# Substitutions in a minibinder against an Amnibacterium DUF3806 protein

The target was a DUF3806 domain-containing protein from Amnibacterium.

Target sequence: MPGVRGVPRSDEVIRRFFAGERRGVTGRRLERLEHAERDLLACLDEHASLVLTEQELALLALERQFDAEHAAARVAQADAVLLLLPLFLEESQWQGLEYEDRVLRIRLAEPLAYGIARLPELRGPEAGAAVWTVEATVEHAVWMLRQEREAMRRH

Starting binder: GREEAIERFEELAEEHEDLVEQLPPDLQRKFRKHFKGLEDRFAEIIEIEDDDEFEEEMNKNILILKNFIRFVKNDIRRVRADDDD

Here is the predicted structure of the unmutated complex.
Amino acid sequence: MPGVRGVPRSDEVIRRFFAGERRGVTGRRLERLEHAERDLLACLDEHASLVLTEQELALLALERQFDAEHAAARVAQADAVLLLLPLFLEESQWQGLEYEDRVLRIRLAEPLAYGIARLPELRGPEAGAAVWTVEATVEHAVWMLRQEREAMRRH
Amino acid sequence: GREEAIERFEELAEEHEDLVEQLPPDLQRKFRKHFKGLEDRFAEIIEIEDDDEFEEEMNKNILILKNFIRFVKNDIRRVRADDDD
């Protein structure tokens, strides 16, 4: 609890961000937003060991015993989202997602990262470096999509 | 332990620099600018007395540096692909 000295949990930040993104959205785009939210929450569960301390991992194991759904996001502080966004984007490019799903996730990443980095509890050089990793990942993902489209034109 | 984590960061930092040297000067400046932020943070983290806080902060810094290394490798590939055109 004191480790939460005003830092929101990952699930709070993710839920709030996607609630904002869903406002006024319907149909297929809403489905893509909901899918992206679930995959981001799953990314925290899959990669919890990269962002949690040993003590937090023990807490996660206990939390999973009571409610396994999205447990890592309930334990992790908001900066875990920022740190894992590069992996989330990279994995999204390989999972057989439609072009529109991949583009959507690329477009969501920077606003989410900026929102987290503006949290008073997280300001500093480390947050800036982490934001830059998201920006660099977005740049690379855009480049990859361009290469895919060029290869398709050649065939 | 602390010593192992410090060695891990230093090993990754050396790998990062070795890779950055393969890039054109403009890209070298870009990566070195951002890497300085990680170095400054590393200097702060090693002075943290609480072991749990040290572990948390060092793991975050190491993850960011691992991402930097991936991005340097990506840019090396991109530069080489552009040169082949």

Every structure and effect described here came from a computed prediction, not a measurement.

## The second helix and target Trp132

The first mutant changed binder histidine 34 to leucine. His34 had rested against target Trp132 and hydrogen-bonded to it. Predicted binding was weaker, and the starting design remained the parent. The mutant could not be placed reliably, perhaps because leucine cannot form that bond.

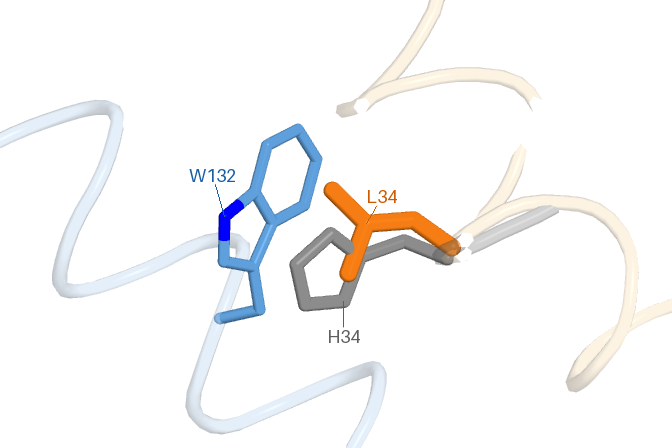
Histidine 34 (gray) to leucine (orange), overlaid on the parent's pose beside target Trp132 (blue). Only one of the repeated predictions is pictured each time, with dashes for its possible hydrogen bonds; some don't hold up in repeat predictions, and the text doesn't count them.

The next substitution, histidine 34 to methionine, altered the same contact with target Trp132. It scored below the parent, again with an uncertain pose. Both hydrophobic replacements suggested that histidine's polar ring mattered here.

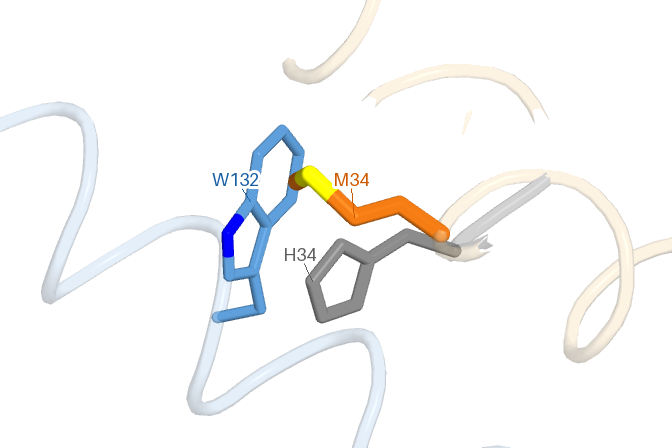
Histidine 34 to methionine, overlaid on the parent's pose beside target Trp132.

## Along the third helix

One mutant combined aspartate 52 to glutamate with glutamate 56 to arginine. Asp52 had hydrogen-bonded to target Gln55, while binder Glu56 lay against target Thr53, near the target's own Glu56. The pair was predicted to improve binding greatly and became the parent. Glu52 touched target Thr53 and Gln55, and Arg56 formed a salt bridge with target Glu56. Binder Lys60 also gained a bridge to target Glu126, while Arg78 lost one to target Glu139. Turning repulsion into attraction probably helped, although neither substitution was tested alone.

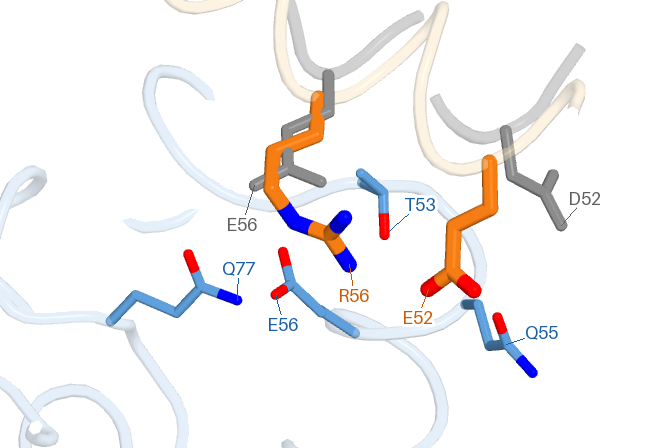
Aspartate 52 to glutamate and glutamate 56 to arginine, with target Thr53, Gln55 and Glu56.

Asparagine 67 to lysine replaced a residue that touched target Pro86 and Thr133 and hydrogen-bonded to the backbone of target Leu83. This mutant was expected to be a much weaker binder. Lys67 kept those contacts, so they did not explain the drop, though binder Lys30 lost its bridge to target Glu139. The site may accommodate a long, charged side chain poorly.

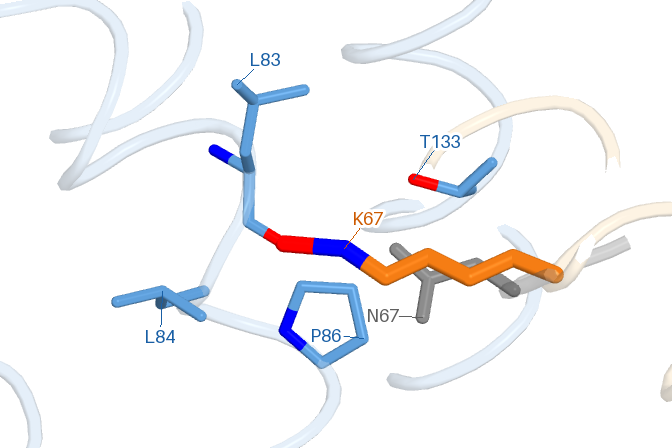
Asparagine 67 to lysine, with target Leu83, Pro86 and Thr133.

Phenylalanine 68 to threonine came with arginine 78 to tyrosine. Phe68 had contacted target Ala129, Trp132 and Thr133, and Arg78 target Trp143. Predicted binding was essentially unchanged, and the parent stayed. Thr68 only grazed target Thr133, while Tyr78 added a hydrogen bond to target His140. The effects may have cancelled, or both may have been small.

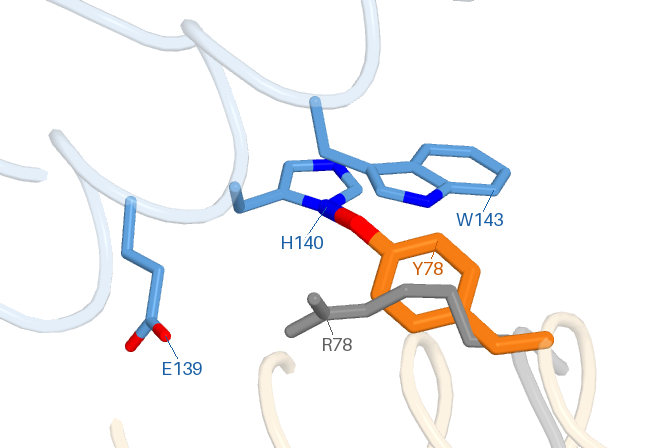
Arginine 78 to tyrosine, with target Glu139, His140 and Trp143.

Glutamate 57 to alanine was paired with phenylalanine 68 to serine. Glu57 had sat near target Glu126, and Phe68 against target Ala129, Trp132 and Thr133. The mutant scored above the parent and replaced it. Both new residues made only glancing contact, and binder His34 gained contact with target Ala129. Relief of charge repulsion was a plausible reason, but could not be separated from removal of the ring.

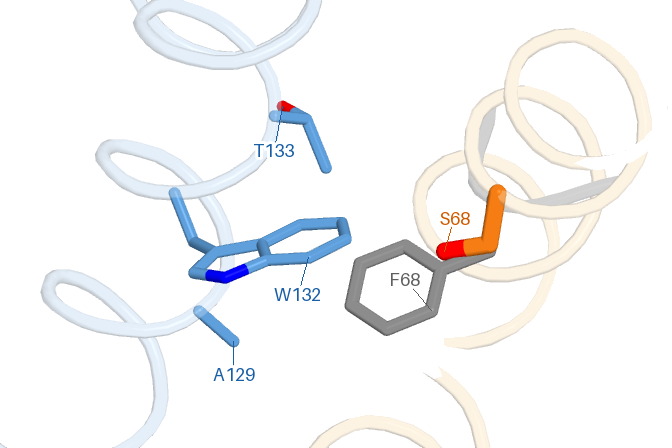
Phenylalanine 68 to serine, with target Ala129, Trp132 and Thr133.

Next came glutamate 55 to aspartate with asparagine 59 to glutamate. The old residues had hydrogen-bonded to the target backbone at Glu54 and Leu52, respectively. Together the substitutions were predicted to destabilize the complex severely. No dependable pose emerged, but lost backbone bonds or extra negative charge near an acidic stretch could have been responsible.

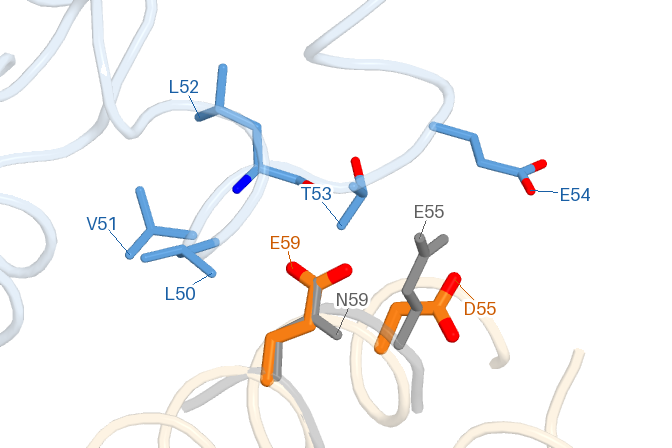
Glutamate 55 to aspartate and asparagine 59 to glutamate, with target Leu52, Thr53 and Glu54.

Arginine 70 to histidine changed the salt-bridge partner of target Glu90. Predicted binding weakened. His70 still touched that glutamate and hydrogen-bonded to it, but a mostly neutral ring probably could not replace arginine's charge.

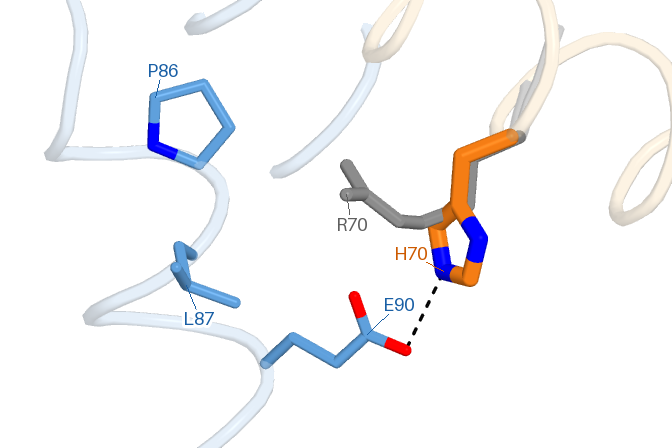
Arginine 70 to histidine, with target Pro86, Leu87 and Glu90.

Another mutant joined glutamate 52 to threonine with asparagine 59 to phenylalanine. Glu52 had hydrogen-bonded to target Thr53, and Asn59 to the backbone of target Leu52. It scored far below the parent, and its placement was uncertain. Phenylalanine's side chain cannot supply asparagine's hydrogen bond, though shortening residue 52 may also have contributed.

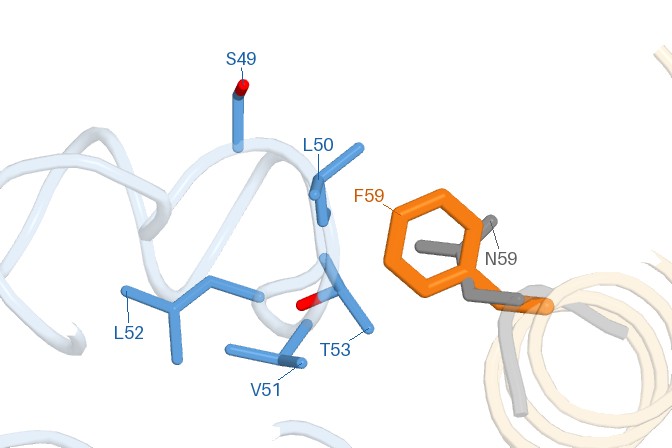
Asparagine 59 to phenylalanine, with target Leu50, Val51 and Leu52.

## Around target Trp132, His140 and Thr53

Phenylalanine 31 to leucine altered a side chain lying against target Trp132. The mutant was expected to be a stronger binder and became the parent. Leu31 kept the contact, binder Ile64 reached target Glu126, and binder Asn67 regained its bond to the backbone of target Leu83. A smaller hydrophobic residue may have let the helices settle more favorably.

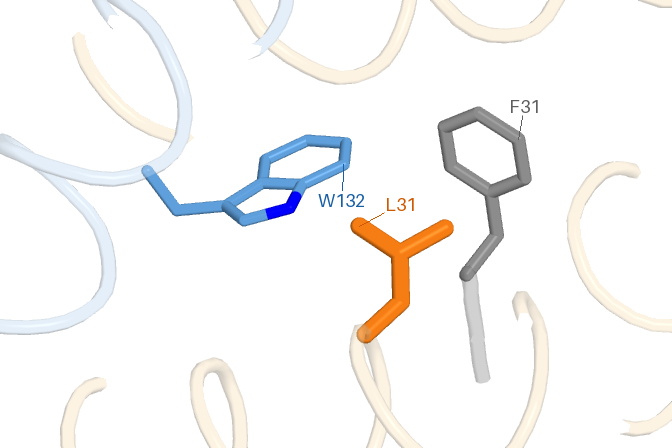
Phenylalanine 31 to leucine, with target Trp132.

Arginine 78 to glutamate reversed a charge beside target Trp143. The mutant scored about level with the parent and was not kept. Glu78 touched and hydrogen-bonded to target His140 instead, suggesting a tolerant position.

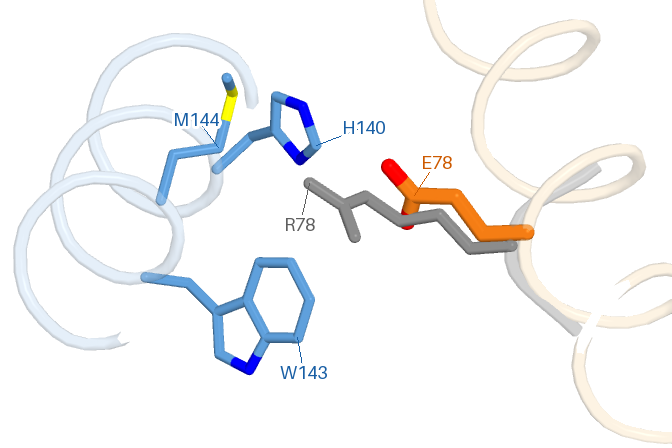
Arginine 78 to glutamate, with target His140, Trp143 and Met144.

Glutamate 55 to aspartate was then made alone. Glu55 had touched target Thr53 and bonded to the backbone of target Glu54. Predicted binding hardly moved, and the parent stayed. Asp55 kept the packing but lost the bond, which therefore seemed dispensable. This pointed to asparagine 59 to glutamate as the likelier cause of the earlier pair's drop, although the parent had since changed.

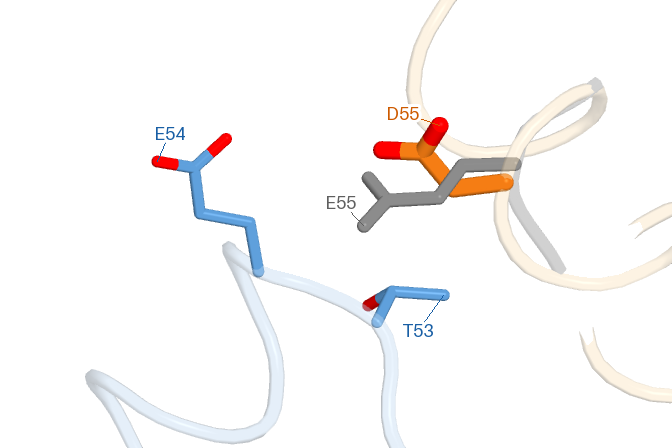
Glutamate 55 to aspartate, with target Thr53 and Glu54.

Leucine 38 to tyrosine accompanied glutamate 55 to threonine. Leu38 had only brushed target Pro125 and Glu126, while Glu55 contacted target Thr53 and Glu54. The combination was predicted to impair binding. Tyr38 met target Ala129, Thr55 lacked the backbone bond, and binder His34 rearranged its contacts. Since aspartate had lost that bond harmlessly, tyrosine's bulk was a possible cause, though not an isolated one.

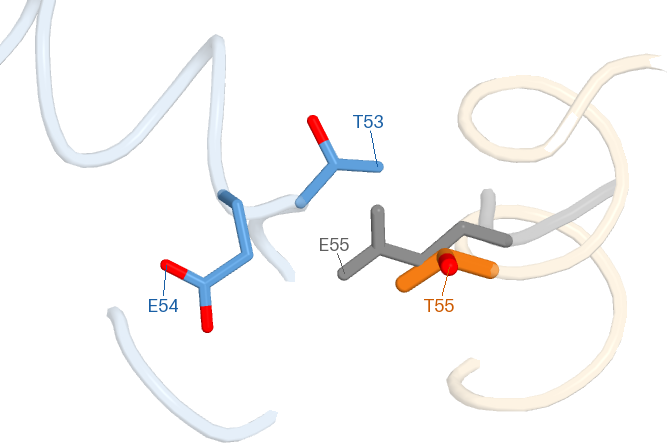
Glutamate 55 to threonine, with target Thr53 and Glu54.

## The middle of the third helix and its neighbors

Phenylalanine 71 to glycine removed a ring that lay on target Trp132 and Ala136. The substitution was predicted to stabilize the complex and was carried forward. Gly71 made no lasting target contact, so the contacts did not explain the gain. Glycine usually costs helix stability, but relief of crowding may have outweighed that.

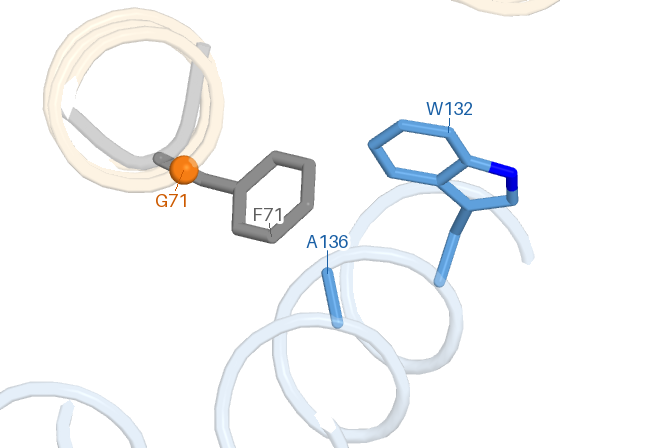
Phenylalanine 71 to glycine, with target Trp132 and Ala136.

Leucine 63 to arginine changed a residue nestled against target Leu50 and Leu83. Predicted binding was far weaker. No reliable pose was found, probably because a charged group suited this hydrophobic patch poorly.

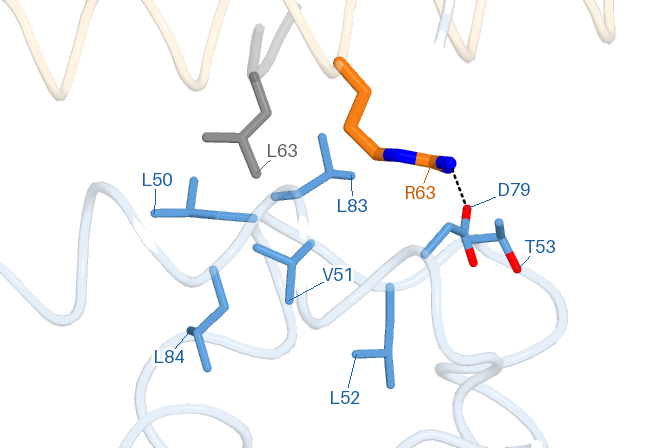
Leucine 63 to arginine, with target Leu50, Asp79 and Leu83.

Asparagine 67 to tyrosine was combined with asparagine 74 to lysine. Asn67 had contacted target Leu83, Pro86 and Thr133, and Asn74 target His140. The mutant scored far below the parent. Tyr67 added contact with target Leu87 and Lys74 bridged to target Glu90, while binder Arg70 lost its packing against both. The larger residues may have displaced Arg70, but their shares of the effect were unresolved.

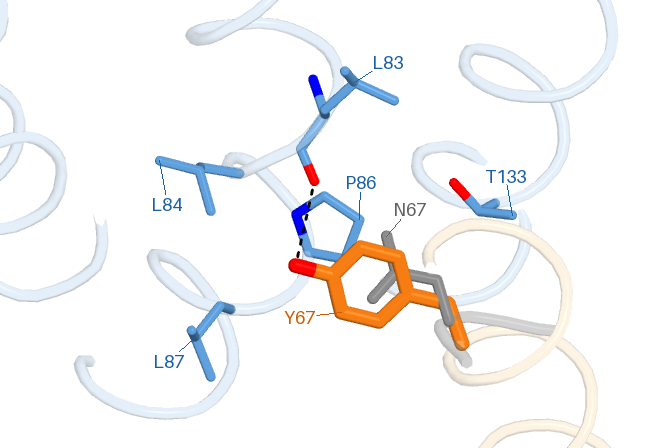
Asparagine 67 to tyrosine, with target Leu83, Pro86, Leu87 and Thr133.

Leucine 38 to valine came with isoleucine 64 to leucine. Leu38 had skimmed target Ala129, while Ile64 sat against target Leu83, Ala129 and Ala130. This mutant was expected to be a weaker binder. Those contacts persisted, but Leu64 also reached target Glu126, which lost its salt bridge to binder Lys60. The altered side-chain shapes may have disturbed that pairing.

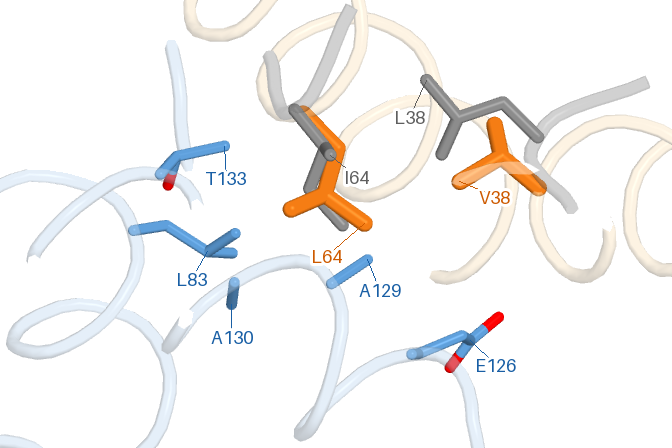
Leucine 38 to valine and isoleucine 64 to leucine, with target Leu83, Glu126, Ala129 and Ala130.

Isoleucine 64 to tyrosine changed the same contact with target Leu83, Ala129 and Ala130. It was predicted to impair binding sharply. Tyr64 hydrogen-bonded to the backbone of target Ala129 but left target Leu83, and binder Leu31 lost contact with target Trp132. The ring was probably too large for the site.

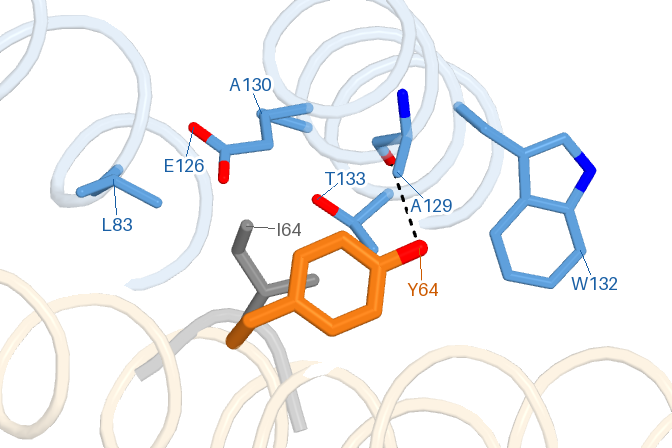
Isoleucine 64 to tyrosine, with target Leu83, Ala129, Ala130 and Thr133.

Serine 68 to asparagine was paired with arginine 77 to tryptophan. The old residues had lightly touched target Thr133 and His140, respectively. Predicted binding was weaker. Asn68 bonded to the backbone of target Ala129 and Trp77 lay on target Trp143, but binder Arg41 lost its bridge to target Glu126 and Asn59 its bond to target Leu52. The new contacts may have come at the expense of more useful ones.

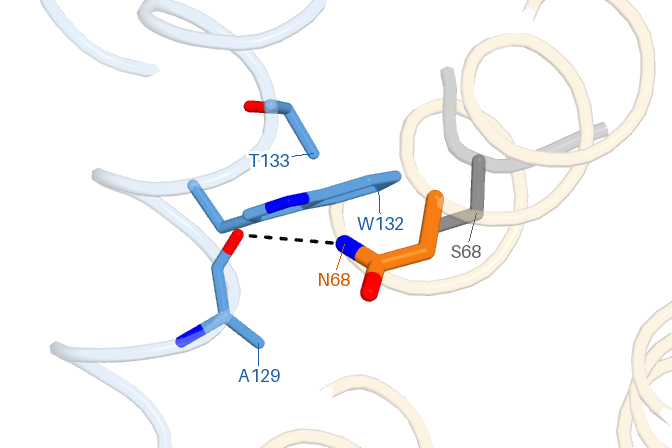
Serine 68 to asparagine, with target Ala129, Trp132 and Thr133.

## The whole interface

The best design was the parent that acquired Gly71, already carrying Leu31, Glu52, Arg56, Ala57 and Ser68. It scored far above the start, with a confidently predicted interface.

Final binder: GREEAIERFEELAEEHEDLVEQLPPDLQRKLRKHFKGLEDRFAEIIEIEDDEEFERAMNKNILILKNSIRGVKNDIRRVRADDDD

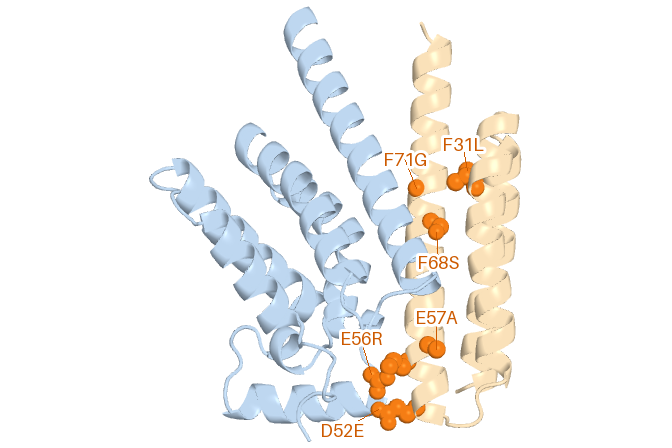
The final complex, with the target pale blue, the binder pale orange and side chains that differ from the start as orange spheres.

The predictions favored a hydrophobic center, with binder Leu63 and Ile64 against target Leu83. Around it they favored polar residues: His34 at target Trp132, and compact hydrogen-bonding amides at 59 and 67 facing the target backbone. Positive binder residues complemented the target's acids, with Arg56 at Glu56, Lys60 at Asp79 and Glu126, Arg41 at Glu126, and Arg70 at Glu90.

Near target Trp132, the favored designs had smaller residues than phenylalanine at binder positions 31, 68 and 71, while positions 55 and 78 tolerated some change. The predictions argued against charge at 63, aromatic bulk at 64, longer side chains at 67 and, less certainly, acids facing target Glu56 or Glu126. Added contacts alone were a poor guide to stronger predicted binding.